# Designing an antibody Fv against a DUF2283 protein

The target is a DUF2283 domain-containing protein from Methanobacterium.

Target sequence: MINKKPEKMGMEYDLKNDSLFLYKKDKTNYNESIEIGEDFILDFDENSVPISFEMLDVSKILGVKKFSVKNLKKLSGVIGISKDSIRIKLEFIVPAHREKLKKPVLFEVPNDFNLPNTITNLDLAKA

Starting Fv, with the heavy chain (HC) and light chain (LC) each numbered sequentially: VH: EVQLQQSGPELVKPGASVKMSCKASGYTFTDYAMHWVKQKPGQGLEWIGYIDPGDGDTKYNEKFKGKATLTSDKSSSTAYMELSSLASEDSAVYYCARDETLIDMAYWGQGTLVTVSA VL: NIMMTQSPSSLAVSAGEKVTMSCKSSQSFPSTKYVPPAIAWYQQKPGQSPKLLIYWAPIRFSGVPDRFTGSGSGTDFTLTISSVQAEDLAVYYCHQSSYGNTFGGGTKLEIK

This is the structural model for those sequences.
Amino acid sequence: MINKKPEKMGMEYDLKNDSLFLYKKDKTNYNESIEIGEDFILDFDENSVPISFEMLDVSKILGVKKFSVKNLKKLSGVIGISKDSIRIKLEFIVPAHREKLKKPVLFEVPNDFNLPNTITNLDLAKA
Amino acid sequence: EVQLQQSGPELVKPGASVKMSCKASGYTFTDYAMHWVKQKPGQGLEWIGYIDPGDGDTKYNEKFKGKATLTSDKSSSTAYMELSSLASEDSAVYYCARDETLIDMAYWGQGTLVTVSA
Amino acid sequence: NIMMTQSPSSLAVSAGEKVTMSCKSSQSFPSTKYVPPAIAWYQQKPGQSPKLLIYWAPIRFSGVPDRFTGSGSGTDFTLTISSVQAEDLAVYYCHQSSYGNTFGGGTKLEIK
């Protein structure tokens, strides 16, 4: 069932390793992780529902400084899993030179993992 | 459902100013930027600027600096555009459009017709 | 200042025909493995507000028929309508939002 209200996620940014980890704030029953491509890790609960998401080389991918990622103003996204594909759409709003830059991210791979159809909408939770 | 209701048509004289409104409903007004777009009769779309109602940040097409002023009122969920020193080339339909996160301008108002007549 | 140039300015086709229209930018929109160009296509039917068809270059907006396809990279972007229908009579605008905001001049599509 598609939930139109976004899941409010916690965030950890590892400045040293340039990795971003988004996770459900509520208790979850972690079951398994899947690496999708070279730069994304998606974690699932026992019902094959995404519960957390790790993005590697974030500042390099966005073409911004690590400080901009650390101080991001907004992050929204949708993880869509269908019979044919896994699609990750993100929109970062990061500070740069007294401006806000909007950085779209789109990643799509075949669903070779036999994952059930889901749509997960997410927003970064406020502090 | 998301709706953008724009103010009615304006008939104004050259040299005057006009202020039009775009009332938003069906969403959290301060979470999305509002764009303004000009369309002269029989002509194309021209981007004027946007306002972020959350922090009041604005960005203008250089062509419209000094012509257009974008403001918003959080309490009424309304975005405003004021056009100054009106001339015949300002006669157009003016649209507001919400910047849709992860997409683009998916929601548009119905347009406000401004006619500048001597 | 990025300019978006659309061609042709108008065209007329019979229902069922394939249509391709062009949008060229004055600057390249480099796409990376994960960062798409912020290129959109809008449809404006007579007397109506613009409607979003395509965003982030190839992504179809919800509810848009699959006969509409966006493609392109660098400076060259296209909108293709695989089998034109009578209700597709409109002006089509491309738009970029990677570096500010710019609309193309539009392509008017008529159905014979």

All structures and binding effects here are predicted by computer rather than measured in a laboratory.

## Round 1

What happens with HC Asp55 to Glu, HC Thr101 to Leu and LC Thr32 to Lys?

Result: Predicted binding is essentially unchanged, so the starting design remains the current lead. HC Glu55 keeps the salt bridge to target Lys100. In CDR-H3, HC Leu101 packs against target Ser76, Glu91 and Ile93, where threonine made little contact, while LC Lys32 finds no steady partner. HC Lys59 gains a salt bridge to target Glu99, but HC Leu102 loses a backbone hydrogen bond to target Lys89. Gains and losses may cancel.

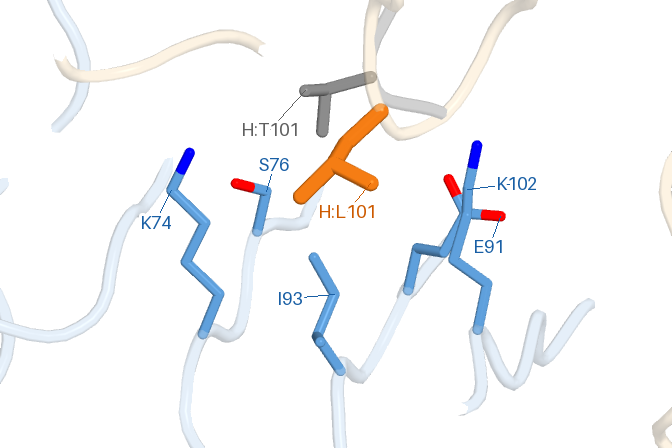
HC Thr101 (gray) to Leu (orange), with target residues including Ser76, Glu91 and Ile93 in blue. Only one of the repeated predictions is pictured each time, with dashes for its possible hydrogen bonds; some don't hold up in repeat predictions, and the text doesn't count them.

## Round 2

How do HC Asp99 to Leu, LC Tyr34 to Gly and LC Tyr55 to Phe fare?

Result: They are expected to hurt greatly, and no reliable complex is modelled. In the current lead, LC Tyr34 of CDR-L1 lies against target Asp39, Phe40, Ile61 and Phe107 and hydrogen-bonds to Asp39; glycine has no side chain to do either. The other substitutions remove the charge that pairs HC Asp99 with target Lys102 and the hydroxyl of LC Tyr55, a hydrogen-bond partner of target Lys89. Any of these losses could matter.

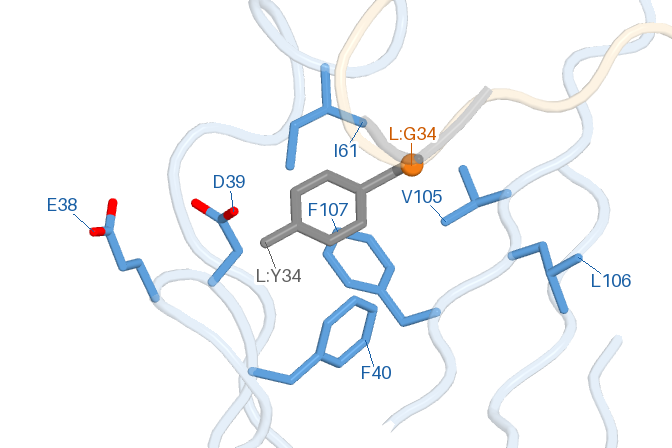
LC Tyr34 to Gly, with target Asp39, Phe40, Ile61 and Phe107.

## Round 3

What about HC Asp57 to Tyr, HC Lys59 to His and HC Leu102 to His?

Result: Predicted binding is sharply reduced, with no dependable placement of the Fv. HC Asp57 and Lys59 only graze the target in the current lead, whereas HC Leu102 sits against target strand residues Ser76, Gly77, Lys89, Leu90 and Glu91. A polar ring may fit that spot poorly, though its effect is not isolated.

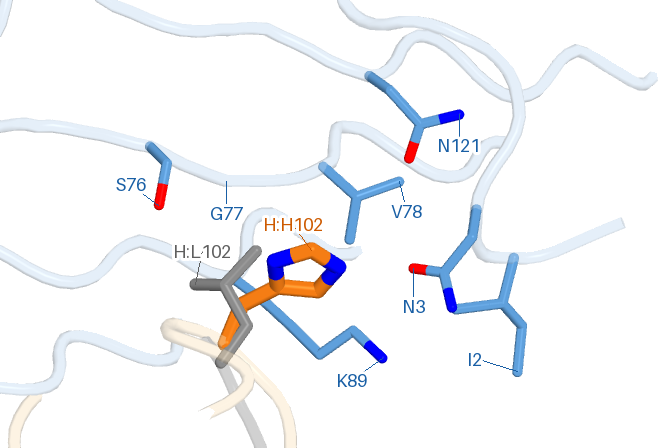
HC Leu102 to His, with target Ser76, Gly77, Val78 and Lys89.

## Round 4

What follows from HC Asp52 to Asn and HC Leu102 to Ile?

Result: The pair is computed to be unfavorable and is dropped. Neutral HC Asn52 loses the salt bridge to target Lys100, and HC Asp55 loses its own. HC Ile102 still packs against the target strands, but keeps only the backbone hydrogen bond to Glu91, giving up the one to Lys89. New LC packing on target Leu90 and Pro104 apparently does not compensate.

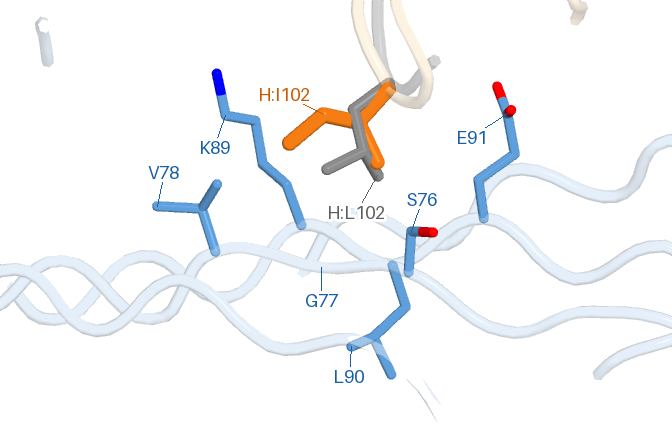
HC Leu102 to Ile, with target Gly77, Val78, Lys89, Leu90 and Glu91.

## Round 5

What do HC Asp52 to Lys and LC Thr32 to Asn do?

Result: Predicted binding is improved, and this becomes the current lead. LC Asn32 hydrogen-bonds to the backbone of target Ile61, a helix residue that threonine only brushed. LC Val35 and Ala38 gain packing on target Leu62 and Pro104, respectively, and LC Ser98 bonds to the target Lys102 backbone. These gains may outweigh apparent costs in CDR-H2, where HC Lys52 puts a like charge beside target Lys100 and HC Asp55 loses its salt bridge.

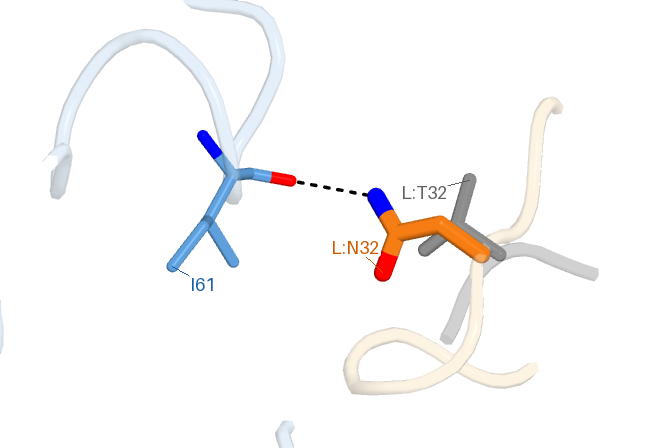
LC Thr32 to Asn, with target Ile61.

## Round 6

How does the design respond to HC Lys52 to Asp, HC Thr101 to Ser and LC Ser98 to Asn?

Result: The set is computed to be roughly neutral and is not kept. HC Asp52 and Asp55 pair with target Lys100 again, while HC Ser101 makes little contact. However, LC Asn98 loses the hydrogen bond to target Lys102, and LC Ala38 and Tyr99 lose packing, perhaps offsetting the restored salt bridges.

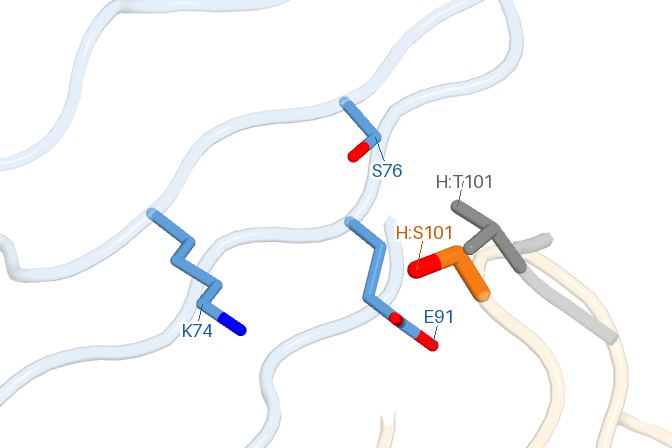
HC Thr101 to Ser, with target Lys74, Ser76 and Glu91.

## Round 7

What is the effect of LC Pro36 to Leu and LC Ser98 to Asp?

Result: The pair is expected to help, and both join the current lead. LC Pro36 packed along target Pro104, Val105 and Leu106. Leucine keeps the Leu106 contact and adds a backbone-to-backbone hydrogen bond with Pro104, plausibly using the amide hydrogen that proline lacks. In CDR-L3, LC Asp98 pairs its backbone with that of target Lys102, which also gains a hydrogen bond from LC Ser97. This bonding along the strand may outweigh the lost HC Asp99 salt bridge and reduced CDR-L2 packing.

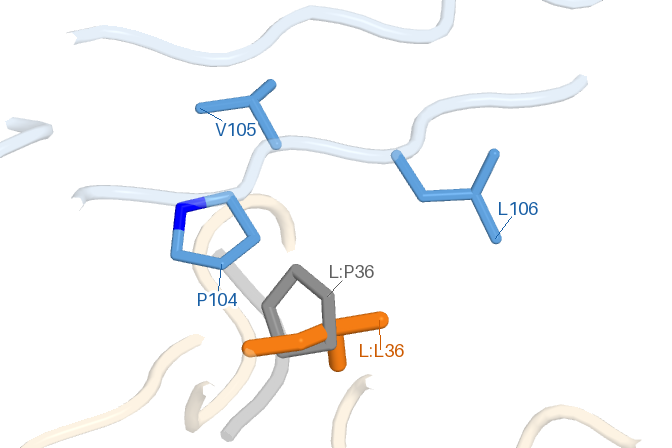
LC Pro36 to Leu, with target Pro104, Val105 and Leu106.

## Round 8

What comes of LC Leu36 to Pro and LC Tyr99 to Ser?

Result: Predicted binding is greatly reduced, and no trustworthy complex emerges. Proline cannot donate a backbone hydrogen bond to target Pro104, and serine lacks the ring that rested on target Glu99 and Leu101. This round cannot separate the two effects.

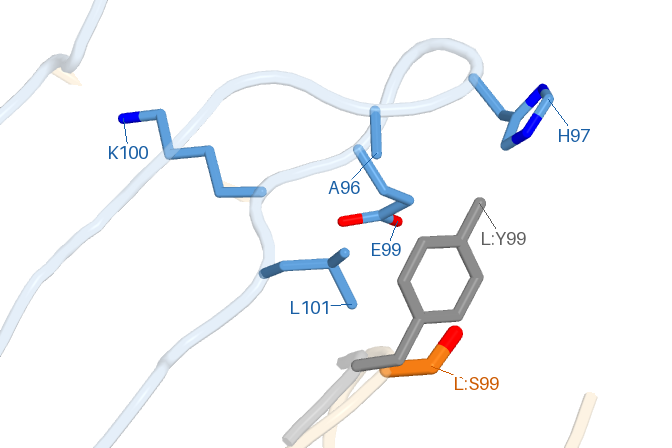
LC Tyr99 to Ser, overlaid on the earlier design's pose, with target Glu99, Lys100 and Leu101.

## Round 9

How do LC Tyr34 to His, LC Val35 to Ile and LC Ala38 to Gln fare?

Result: They are computed to be strongly unfavorable, leaving the binding geometry uncertain. Histidine may not match tyrosine's reach across target Asp39, Phe40, Ile61 and Phe107. Isoleucine adds bulk beside target Ile61 and Leu62, and glutamine could crowd target Lys102 and Pro104, where alanine fits.

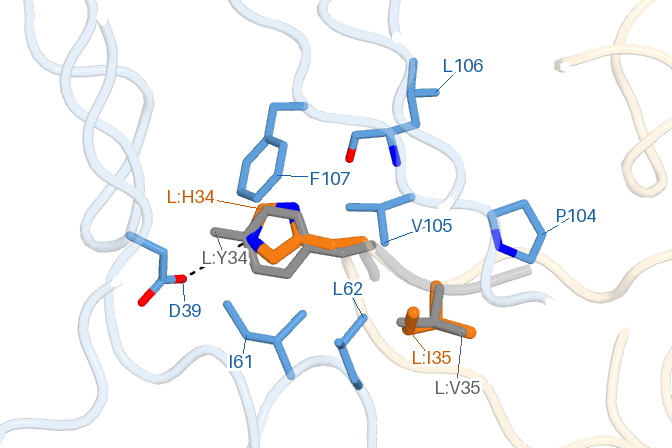
LC Tyr34 to His and LC Val35 to Ile, with target Asp39, Ile61, Leu62 and Phe107.

## Round 10

What happens with HC Thr101 to Pro, LC Val35 to Leu and LC Tyr99 to Ser?

Result: The combination is computed to be favorable and becomes the current lead. LC Leu35 keeps valine's contact with target Leu62 and trades Ile61 for Lys103 and Pro104, spanning helix and strand. That reach may explain the gain, since HC Pro101 loses a hydrogen bond to target Lys74 and LC Ser99 loses tyrosine's packing, although HC Leu102 also regains contact with target Ser76. Serine's acceptability here points toward proline as the problem in round 8.

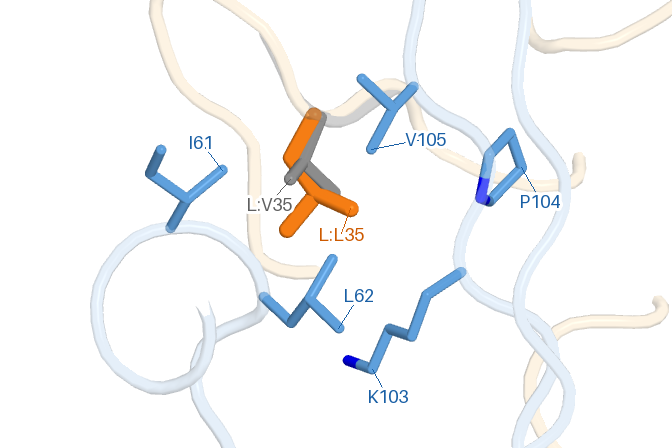
LC Val35 to Leu, with target Ile61, Leu62, Lys103 and Pro104.

## Round 11

What about LC Leu36 to Pro with LC Asp98 to Asn?

Result: These are expected to hurt badly, and the Fv cannot be placed reliably. In the current lead, both positions make backbone hydrogen bonds, to target Pro104 and Lys102 respectively. Asparagine could in principle keep its bond, so LC Pro36 is again the likelier cause, even though the starting design accommodated it.

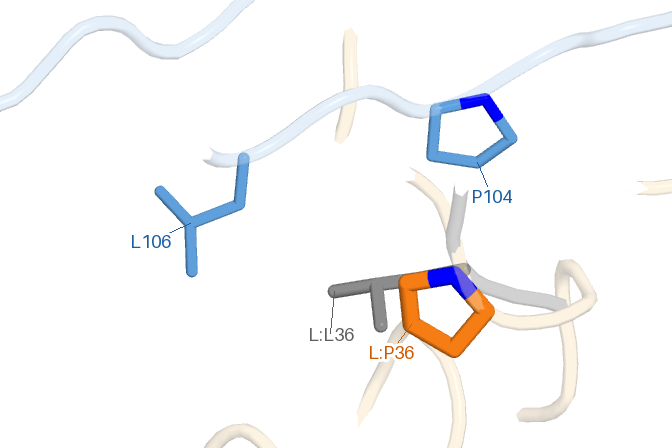
LC Leu36 to Pro, overlaid on the earlier design's pose, with target Pro104 and Leu106.

## Round 12

What do HC Lys52 to Glu and LC Leu35 to Phe do?

Result: Predicted binding is much reduced. HC Glu52 removes the like charge beside target Lys100 but forms no salt bridge. LC Phe35 keeps target Lys103 and Pro104 yet loses Leu62, suggesting that a rigid ring spans the site less well. These modest contact changes do not fully explain so large a drop.

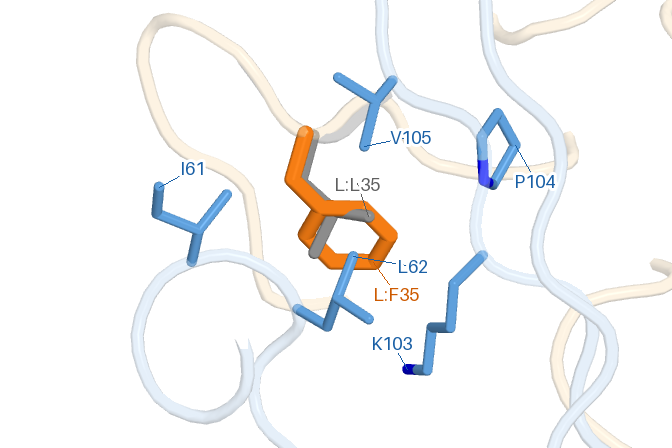
LC Leu35 to Phe, with target Leu62, Lys103 and Pro104.

## Round 13

What follows from HC Pro101 to Asn, HC Leu102 to Arg and LC Ser97 to Tyr?

Result: The set is computed to be highly unfavorable, with no credible bound structure. HC Pro101 had little contact to lose. Arginine, however, brings length and charge to leucine's packing site around target Gly77 and Leu90, and tyrosine may be too large to reproduce serine's hydrogen bond to target Lys102.

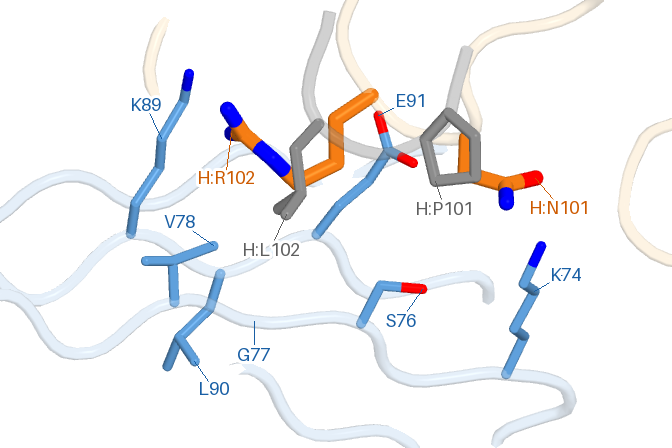
HC Leu102 to Arg and HC Pro101 to Asn, overlaid on the earlier design's pose, with target Ser76, Gly77, Lys89 and Glu91.

## Round 14

What is the effect of HC Leu102 to Ile and LC Ser97 to Pro?

Result: Together they are expected to hurt severely. HC Ile102 packs against the strands but again lacks the backbone hydrogen bond to target Lys89. LC Pro97 touches target Lys102 without serine's hydrogen bond. The Fv shifts, losing the salt bridge from HC Asp57 to target Lys100 and some packing by LC Ala38 and Tyr55. Either substitution could be responsible.

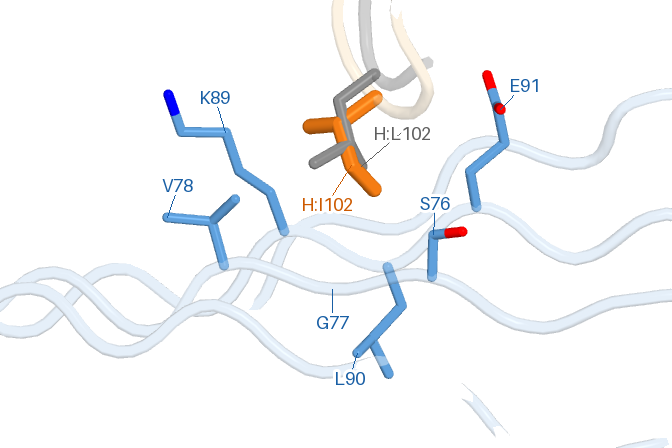
HC Leu102 to Ile, with target Ser76, Gly77, Val78, Lys89, Leu90 and Glu91.

## What the predictions favor

The best design comes from round 10, with a confidently modelled interface and predicted binding far better than at the start. It carries HC Lys52 and Pro101, and LC Asn32, Leu35, Leu36, Asp98 and Ser99.

Final sequence: VH: EVQLQQSGPELVKPGASVKMSCKASGYTFTDYAMHWVKQKPGQGLEWIGYIKPGDGDTKYNEKFKGKATLTSDKSSSTAYMELSSLASEDSAVYYCARDEPLIDMAYWGQGTLVTVSA VL: NIMMTQSPSSLAVSAGEKVTMSCKSSQSFPSNKYLLPAIAWYQQKPGQSPKLLIYWAPIRFSGVPDRFTGSGSGTDFTLTISSVQAEDLAVYYCHQSDSGNTFGGGTKLEIK

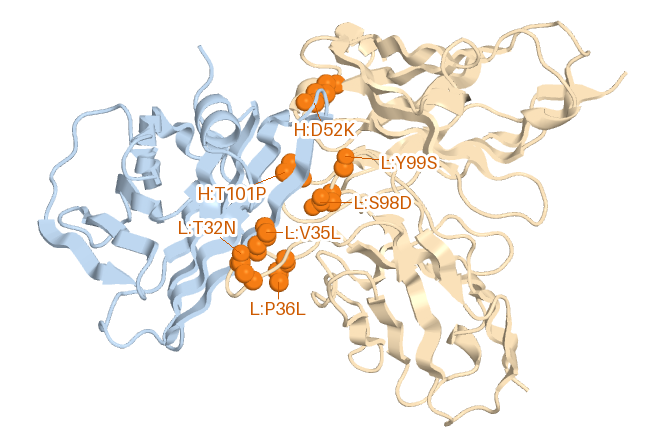
The final complex, with the target pale blue, the binder pale orange and side chains that differ from the start as orange spheres.

The predictions favor a binder that hydrogen-bonds along the target strand from Lys102 to Leu106, through the backbones of LC Asp98, Leu36 and Tyr34. Around these, they favor a large, hydrogen-bonding aromatic at LC 34, a flexible aliphatic side chain at LC 35, a small residue at LC 38, and compact polar residues such as LC Asn32 and Ser97. LC Tyr55 and Trp56 rest against target Lys89.

On the HC, leucine is favored at position 102, against the target strands around Gly77 and Leu90, while position 101 accepts varied side chains. HC Asp57 and Lys59 pair with target Lys100 and Glu99, but a complementary charge at HC 52 appears dispensable.

Because substitutions come in groups, the cautions are inferences: avoid proline at LC 36 or 97, bulky residues at LC 38 or 97, an aromatic ring at LC 35, shrinking LC Tyr34, and replacing HC Leu102, even with isoleucine.